Designing a minibinder against a bacterial ACT domain-containing protein

The target is a bacterial ACT domain-containing protein: MPDPIPAVPARVAGSRDRTAPMASHANYRETIREVIRASGFAVDPGVYVYARVREVRHAEQHLMVIRDPDETTVVTAIGNLPLLGEHEANPERWRLINIRCGKPFYCVGFVATIADALAREGIDIVITSAFTNDLVLVMEKDLGRSVAVLEGIGFGRRGPGPV

The starting binder is: KKKLFIGKKKGNIIKYKEMDEPIDINKKGPAFLFFYLDKDGKQGRKKFDTIKEGVDFLNKNGYLFLASLEVDEDDEIDDEELAKLLDEDE

The predicted pose of the binder on its target:
């Protein structure tokens, strides 16, 4: 829902602007509830880990390959570690929740609402978007609670089949 | 016994060193002995005919890779020998 509306009042010489723009947090949150009711998620069966690699081997087998100015990161299934060449891994086990937004393109506040709901329960996340879905990684110990949070705010749980 | 890949814990991360030969996922044995941590953090070990089978096993179970060795099919490695192998590259 786009923010409205009133032109920020211009000051005219010798007069005080009495008009203020109206934007409502409540309006955008009501729209997000509707989008969430049309949205779903599936829990990926894999267990993922983060690794910092010297080179990317087997790029097609990883969930994510991230090149930034400091390092190259691979997020991949935990059993793939012996395939990465020399690397450093964080042994924390992550689980992937694959979220399909009910609105086909962008929805202001959708990611923020997911992140806030999980944060209120003390759940650490990584969140990013693929072409169609939003990808939420949670620690394996937090998977059950994370699912409960998403269902509690209105997401439907889907099976592993097509969405 | 030939070391293929050794992971060593340093603080909150594990540093993995590939030995002198790059790992060929399709290399055939005689056997490959994998060492891993299960989901409870307990060490385990298992032999496979191929590296791919070991990788698939770890992924199926969510087990964390620690080390792999190329071994003969009837080789056994006790806990003392394993501890020496994991400490050797310090």
């Amino acid at each position: 829902m786009p923010d409205p509306i009133p032109a920020v009042p211009a000051r005219v010489a010798g007069s005080r602007d009495r008009t203020a723009p109206m934007a409502s947090h409540a309006n955008y949150r009501e729209t997000i509830r509707e989008v969430i009711r049309a949205s779903g998620f599936a829990v990926d069966p894999g267990v993922y880990v983060y690794a910092r690699v010297r080179e990317v081997r087997h790029a097609e087998q990883h969930l994510m390959v991230i090149r930034d100015p400091d390092e190259t990161t691979v997020v991949t299934a935990i059993g793939n570690l012996p395939l990465l060449g020399e690397h450093e891994a964080n042994p924390e086990r992550w689980r992937l929740i694959n979220i399909r937004c009910g609105k086909p393109f962008y929805c202001v506040g959708f990611v923020a609402t997911i992140a806030d709901a999980l944060a209120r329960e003390g759940i650490d996340i990584v969140i990013t978007s693929a072409f169609t879905n939003d990808l939420v990684l949670v620690m394996e110990k937090d998977l059950g609670r994370s699912v409960a949070v998403l269902e509690g705010i209105g997401f439907g749980r889907r099976g592993p089949g097509p969405v | 016994k030939k070391k293929l890949f050794i992971g060593k814990k340093k603080g909150n991360i594990i540093k993995y060193k590939e030995m002198d030969e790059p790992i060929d996922i399709n290399k055939k044995g005689p056997a490959f002995l994998f060492f891993y941590l299960d989901k409870d953090g307990k060490q385990g070990r298992k032999k496979f005919d191929t590296i791919k089978e070991g990788v698939d096993f770890l992924n199926k179970n969510g087990y964390l890779f620690l080390a792999s060795l190329e071994v003969d099919e009837d080789d056994e490695i006790d806990d003392e020998e394993l501890a020496k192998l994991l400490d050797e590259d310090e």

Every structure and binding effect described here is a computational prediction, not a measurement.

1. The first variant swaps Gly62 to Asn in a binder loop, where the glycine backbone hydrogen-bonds to target Arg93. The change is predicted to leave affinity about level with the parent, meaning the best design so far, here the starting binder. Asn62 keeps that bond, touches target Val47 and hydrogen-bonds to its backbone. Binder Leu37 and Asp38 lose their bonds to Arg93, and binder Lys39 its salt bridge to target Glu140, so gains and losses may cancel. The swap is not kept.

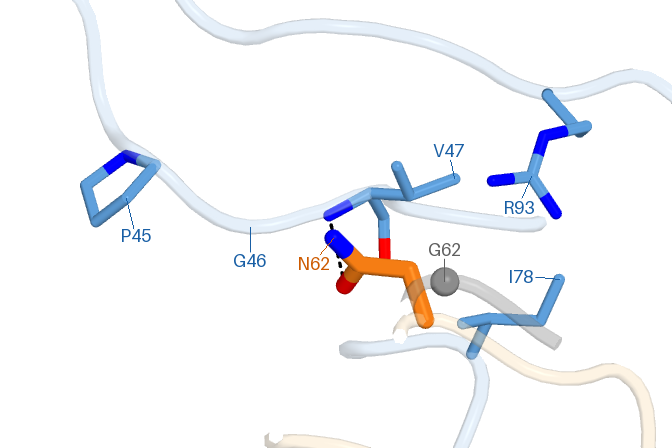
Gly62 to Asn near target Val47 and Arg93, with the old side chain in gray, the new one in orange and target residues in blue. Here and below, any dashes link polar atoms that lie close in one sampled model; the text counts only contacts that most of the models share.

2. Glu18 to Ile replaces a residue on the binder's second strand that forms a salt bridge with target Arg57. With this swap, the binder likely ranks far below the parent. Ile18 rests against target Gly85 and Glu86, but nonpolar contact seems a poor substitute for the charge pair.

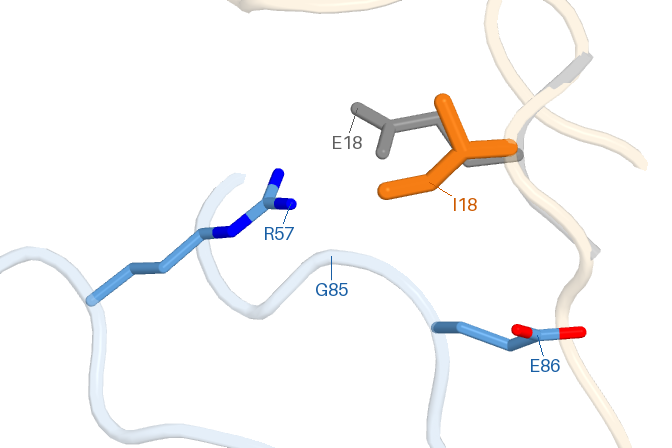
Glu18 to Ile, with target Arg57, Gly85 and Glu86.

3. Lys15 to Arg, on the same strand, alters a side chain that lies against target Glu88 and pairs with its charge. Introducing it is expected to leave binding essentially intact. Arginine makes the same contacts, suggesting that either positive residue serves. The parent keeps lysine.

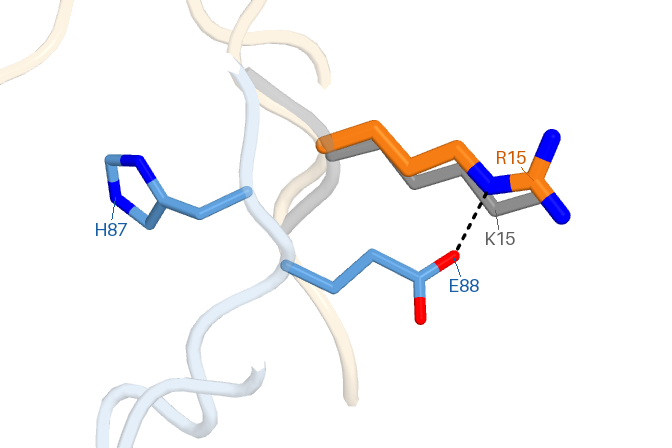
Lys15 to Arg beside target His87 and Glu88.

4. Tyr16 to Gly removes a second-strand ring that touches target Leu81, His87 and Ala89, at a position whose backbone pairs with that of His87. The change sharply decreases predicted affinity. The backbone bond survives, but the side-chain contacts vanish. Strand pairing alone appears insufficient, and flexible glycine may also loosen the strand.

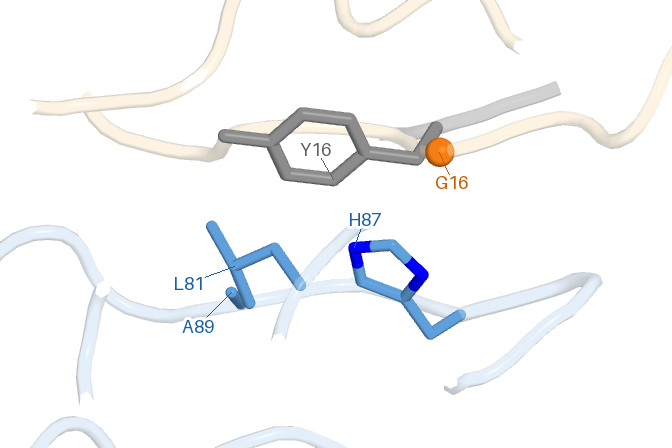
Tyr16 to Gly, with target Leu81, His87 and Ala89.

5. This variant combines Ile14 to Asn, Tyr16 to His and Phe65 to Tyr. In the parent, the first two pair through their backbones with target Ala89 and His87, while Phe65, on the fifth strand, meets target Pro82. With these swaps, the binder likely ranks far below the parent. No reliable bound arrangement emerges, so neither new contacts nor individual blame can be assigned.

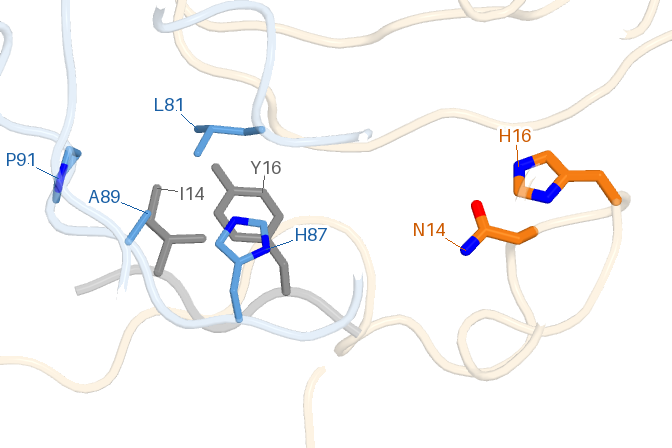
Tyr16 to His and Ile14 to Asn, overlaid on the parent's pose near target Leu81, His87, Ala89 and Pro91.

6. Leu64 to Tyr enlarges a fifth-strand residue that sits against target Ile78 and Pro91. Introducing it is predicted to lower binding. Tyrosine keeps those contacts, reaches target Leu81 and hydrogen-bonds to the backbone of target Asn90. The contacts do not explain the decline, a reminder that adding interactions need not improve a design.

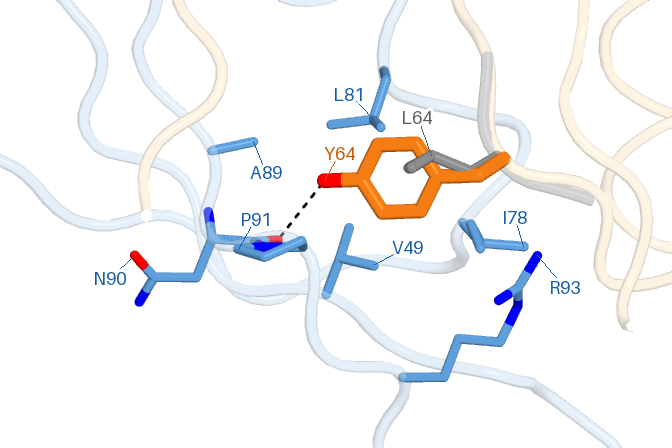
Leu64 to Tyr among target Ile78, Leu81, Asn90 and Pro91.

7. Leu58 to Ile reshapes a residue in the binder's first helix that touches target Gly79. The change greatly decreases computed affinity, and the binder can no longer be placed with confidence. Isoleucine branches next to the backbone, which may fit this helical site poorly.

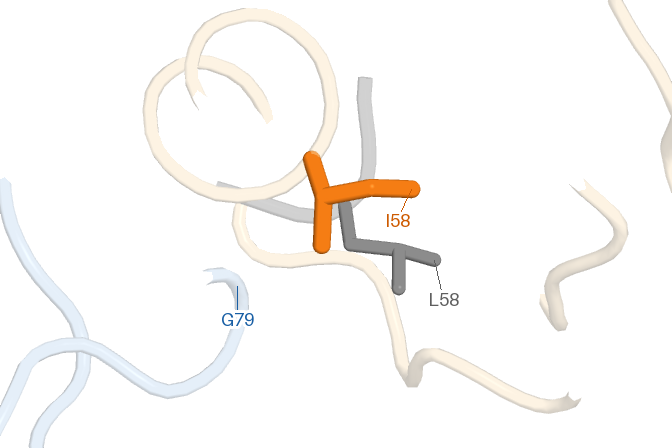
Leu58 to Ile near target Gly79.

8. Phe5 to Gln, on the first strand, replaces a ring lying against target Pro82, Gly85 and His87. With this swap, the binder likely ranks above the parent. Gln5 still touches Pro82 and adds a hydrogen bond to the Gly85 backbone, so an amide may suit this target loop better than a nonpolar ring. Elsewhere, binder Glu18, Ile25 and Val55 gain contact with target Gly85, His58 and Pro82 respectively, while some hydrogen bonds to target Arg93 and Ile78 go. This variant becomes the parent.

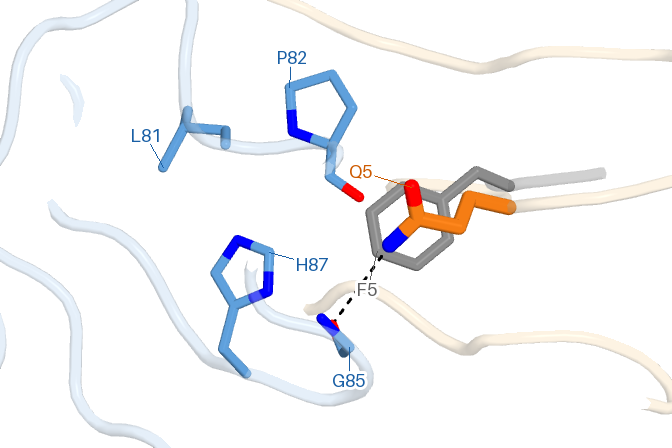
Phe5 to Gln, with target Pro82, Gly85 and His87.

9. Glu18 to Asp, Val55 to Ile and Phe65 to Ser come together. Glu18 meets target Arg57 and Gly85, helical Val55 covers target Pro82 and Leu83, and Phe65 also touches Pro82. Introducing the swaps is expected to lower binding greatly. Asp18 keeps the salt bridge and Ser65 still reaches Pro82, but Ile55 loses that proline and binder Gln5 loses its hydrogen bond. Poorer nonpolar cover of Pro82 is a plausible cause, though no swap is isolated.

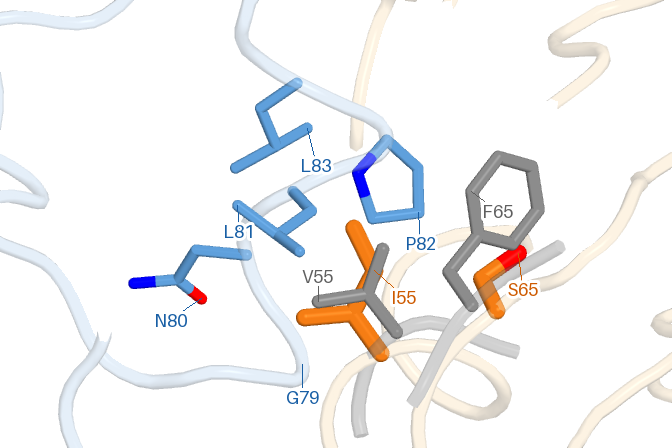
Val55 to Ile and Phe65 to Ser around target Leu81, Pro82 and Leu83.

10. Phe34 to Tyr adds a hydroxyl to a third-strand ring that only grazes target Pro82. The change does not appreciably alter predicted affinity. Tyr34 is just as peripheral, so the hydroxyl probably has little to engage. The parent keeps phenylalanine.

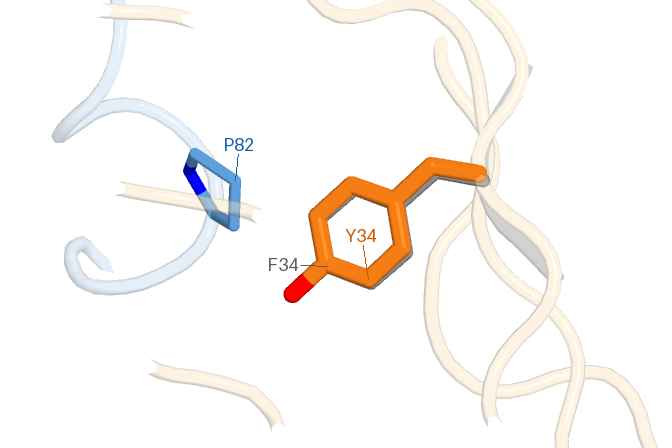
Phe34 to Tyr near target Pro82.

11. This variant joins Gln5 to Phe, Ile13 to Thr and Val55 to Leu. Gln5 engages target Pro82 and Gly85, Ile13 on the second strand touches target Glu88, and Val55 meets target Pro82 and Leu83. With these swaps, the binder likely ranks far below the parent. Thr13 keeps its contact, but Phe5 lacks the Gly85 bond, Leu55 leaves Pro82, and binder Tyr16 loses its backbone bond to target His87. Undoing variant 8 probably contributes, but the other swaps may too.

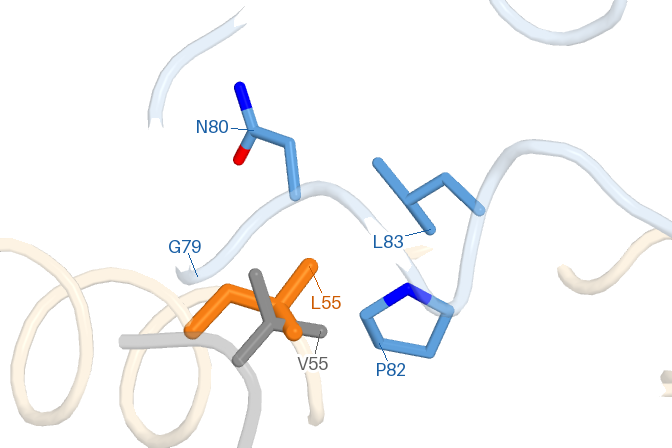
Val55 to Leu, with target Asn80, Pro82 and Leu83.

12. Next come Tyr16 to Phe, Ile23 to Met and Phe65 to Leu. Tyr16 spans target Leu81, His87 and Ala89, loop residue Ile23 skims target Arg57 and Pro82, and Phe65 rests on Pro82. Introducing the set is predicted to lower binding steeply. Met23 and Leu65 both touch Pro82, but Phe16 retains only His87, and binder Gln5 and Gly62 lose their hydrogen bonds. Reduced contact at position 16 may matter, as in variant 4, although the effects cannot be separated.

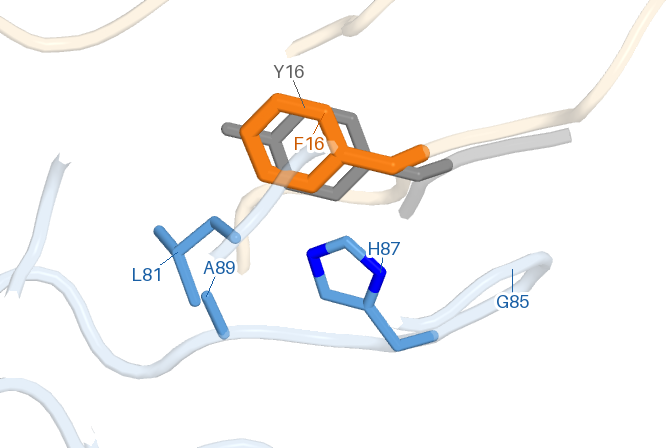
Tyr16 to Phe, with target Leu81, His87 and Ala89.

13. Gly62 to Ile returns to the loop position whose backbone bonds to target Arg93. The change strongly decreases modelled affinity. Ile62 touches target Val47 but loses the Arg93 bond, whereas asparagine managed both. The loop may need a backbone shape that glycine and asparagine adopt easily and isoleucine resists.

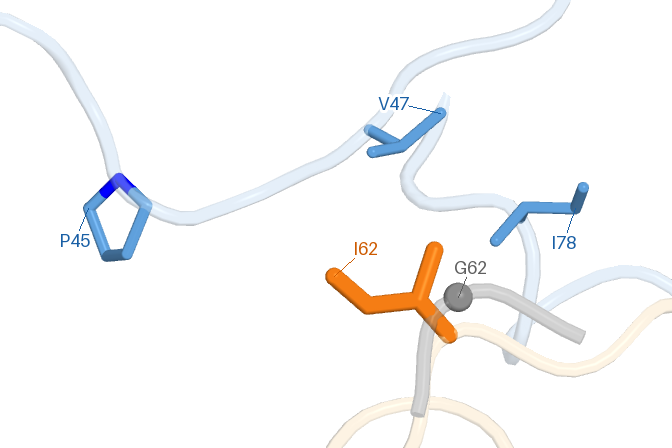
Gly62 to Ile near target Pro45, Val47 and Ile78.

14. Leu58 to Val shortens the helical residue that now touches target Gly79 and Pro82. With this swap, the binder likely ranks far below the parent, and its placement on the target is uncertain. Valine shares isoleucine's branching next to the backbone, so both results suggest a need for leucine's reach or its preference for helices.

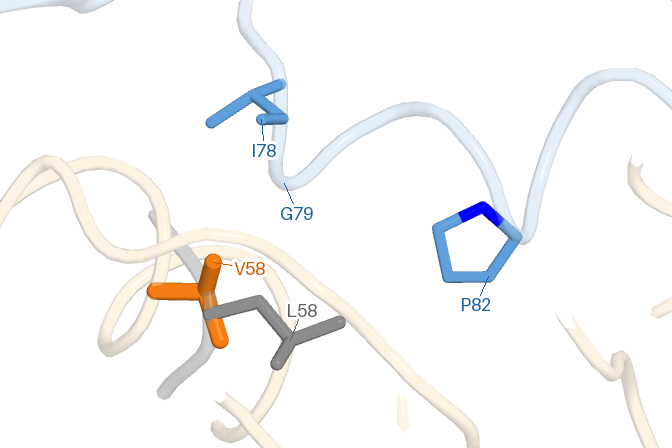
Leu58 to Val, with target Ile78, Gly79 and Pro82.

15. Lys17 to Gln, Glu18 to Asp and Val55 to Gln are combined. Lys17, on the second strand, brushes target Glu86, Glu18 meets target Arg57 and Gly85, and Val55 covers target Pro82 and Leu83. Introducing them is expected to lower binding greatly. There is no dependable complex to interpret. A polar residue at position 55 or a shorter acid at 18 could be responsible, but neither is tested alone.

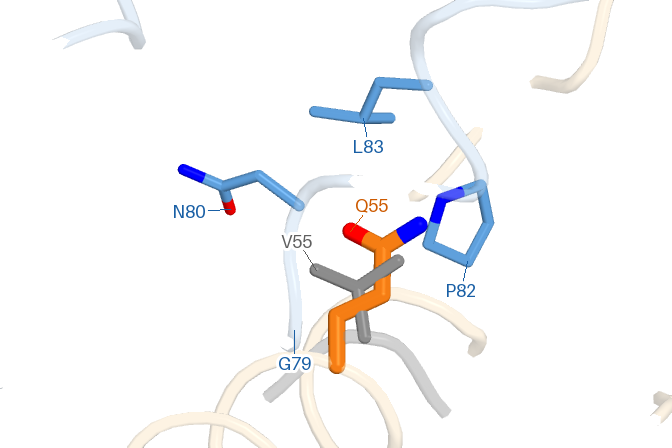
Val55 to Gln near target Asn80, Pro82 and Leu83.

16. Ile23 to Pro, Gly62 to Asn and Asp78 to Thr all fall in binder loops. Ile23 lightly touches target Arg57 and Pro82, Gly62 bonds to target Arg93, and Asp78 has no lasting target contact. Together, the changes increase predicted affinity. Asn62 keeps the Arg93 bond and touches target Val47, while Pro23 and Thr78 make no consistent contact. Binder Phe34 now settles against target Pro82, and binder Phe65 reaches target Leu81. Proline may stiffen its loop, but no single swap can be credited, and Asn62 alone was about neutral in the starting binder. All three are kept.

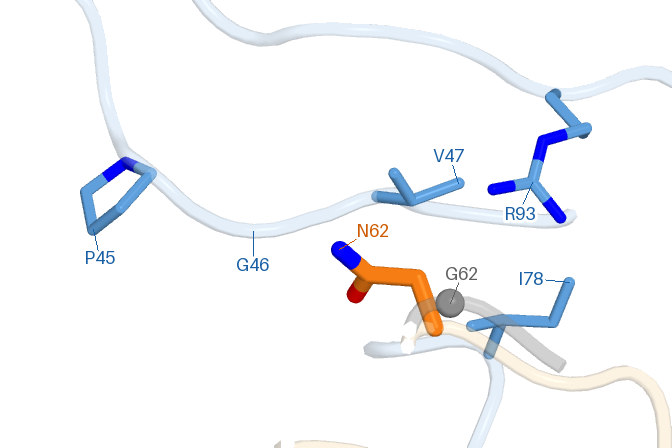
Gly62 to Asn, with target Val47, Ile78 and Arg93.

The best design is variant 16, carrying Phe5 to Gln, Ile23 to Pro, Gly62 to Asn and Asp78 to Thr. It is predicted to bind far better than the starting binder.

Its sequence is: KKKLQIGKKKGNIIKYKEMDEPPDINKKGPAFLFFYLDKDGKQGRKKFDTIKEGVDFLNKNNYLFLASLEVDEDDEITDEELAKLLDEDE

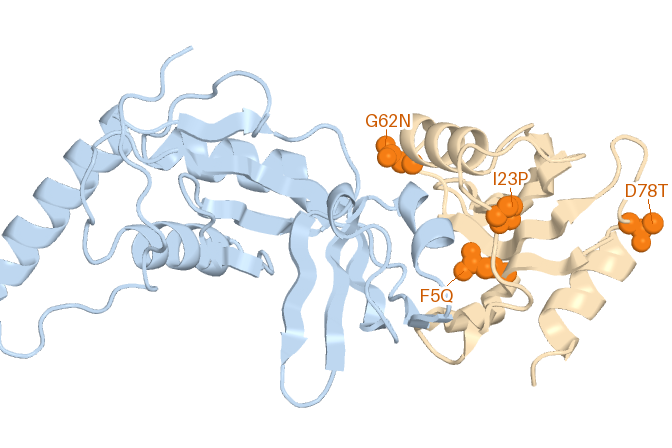
The final complex, with the target in pale blue, the binder in pale orange and side chains that differ from the start as orange spheres.

The predictions favor a binder strand that pairs, through the backbones of positions 14 and 16, with target Ala89 and His87. Along it, they favor tyrosine at 16 to cover target Leu81, His87 and Ala89, glutamate at 18 facing target Arg57, and lysine or arginine at 15 facing target Glu88. Against the target helix from Ile78 to Leu83, the preferred binder surface is mostly nonpolar, built from Phe34, Val55, Leu58, Leu64 and Phe65, with Asn59 supplying hydrogen bonds. Support for Val55 and Phe65 comes only from combined swaps.

At the edges, the predictions favor glutamine at binder position 5 to bond with the backbone of target Gly85, and glycine or asparagine at 62 to preserve the bond to target Arg93, with asparagine faring best alongside binder Pro23 and Thr78. They disfavor removing the side chain at 16, isoleucine at 18 or 62, isoleucine or valine at 58, and tyrosine at 64.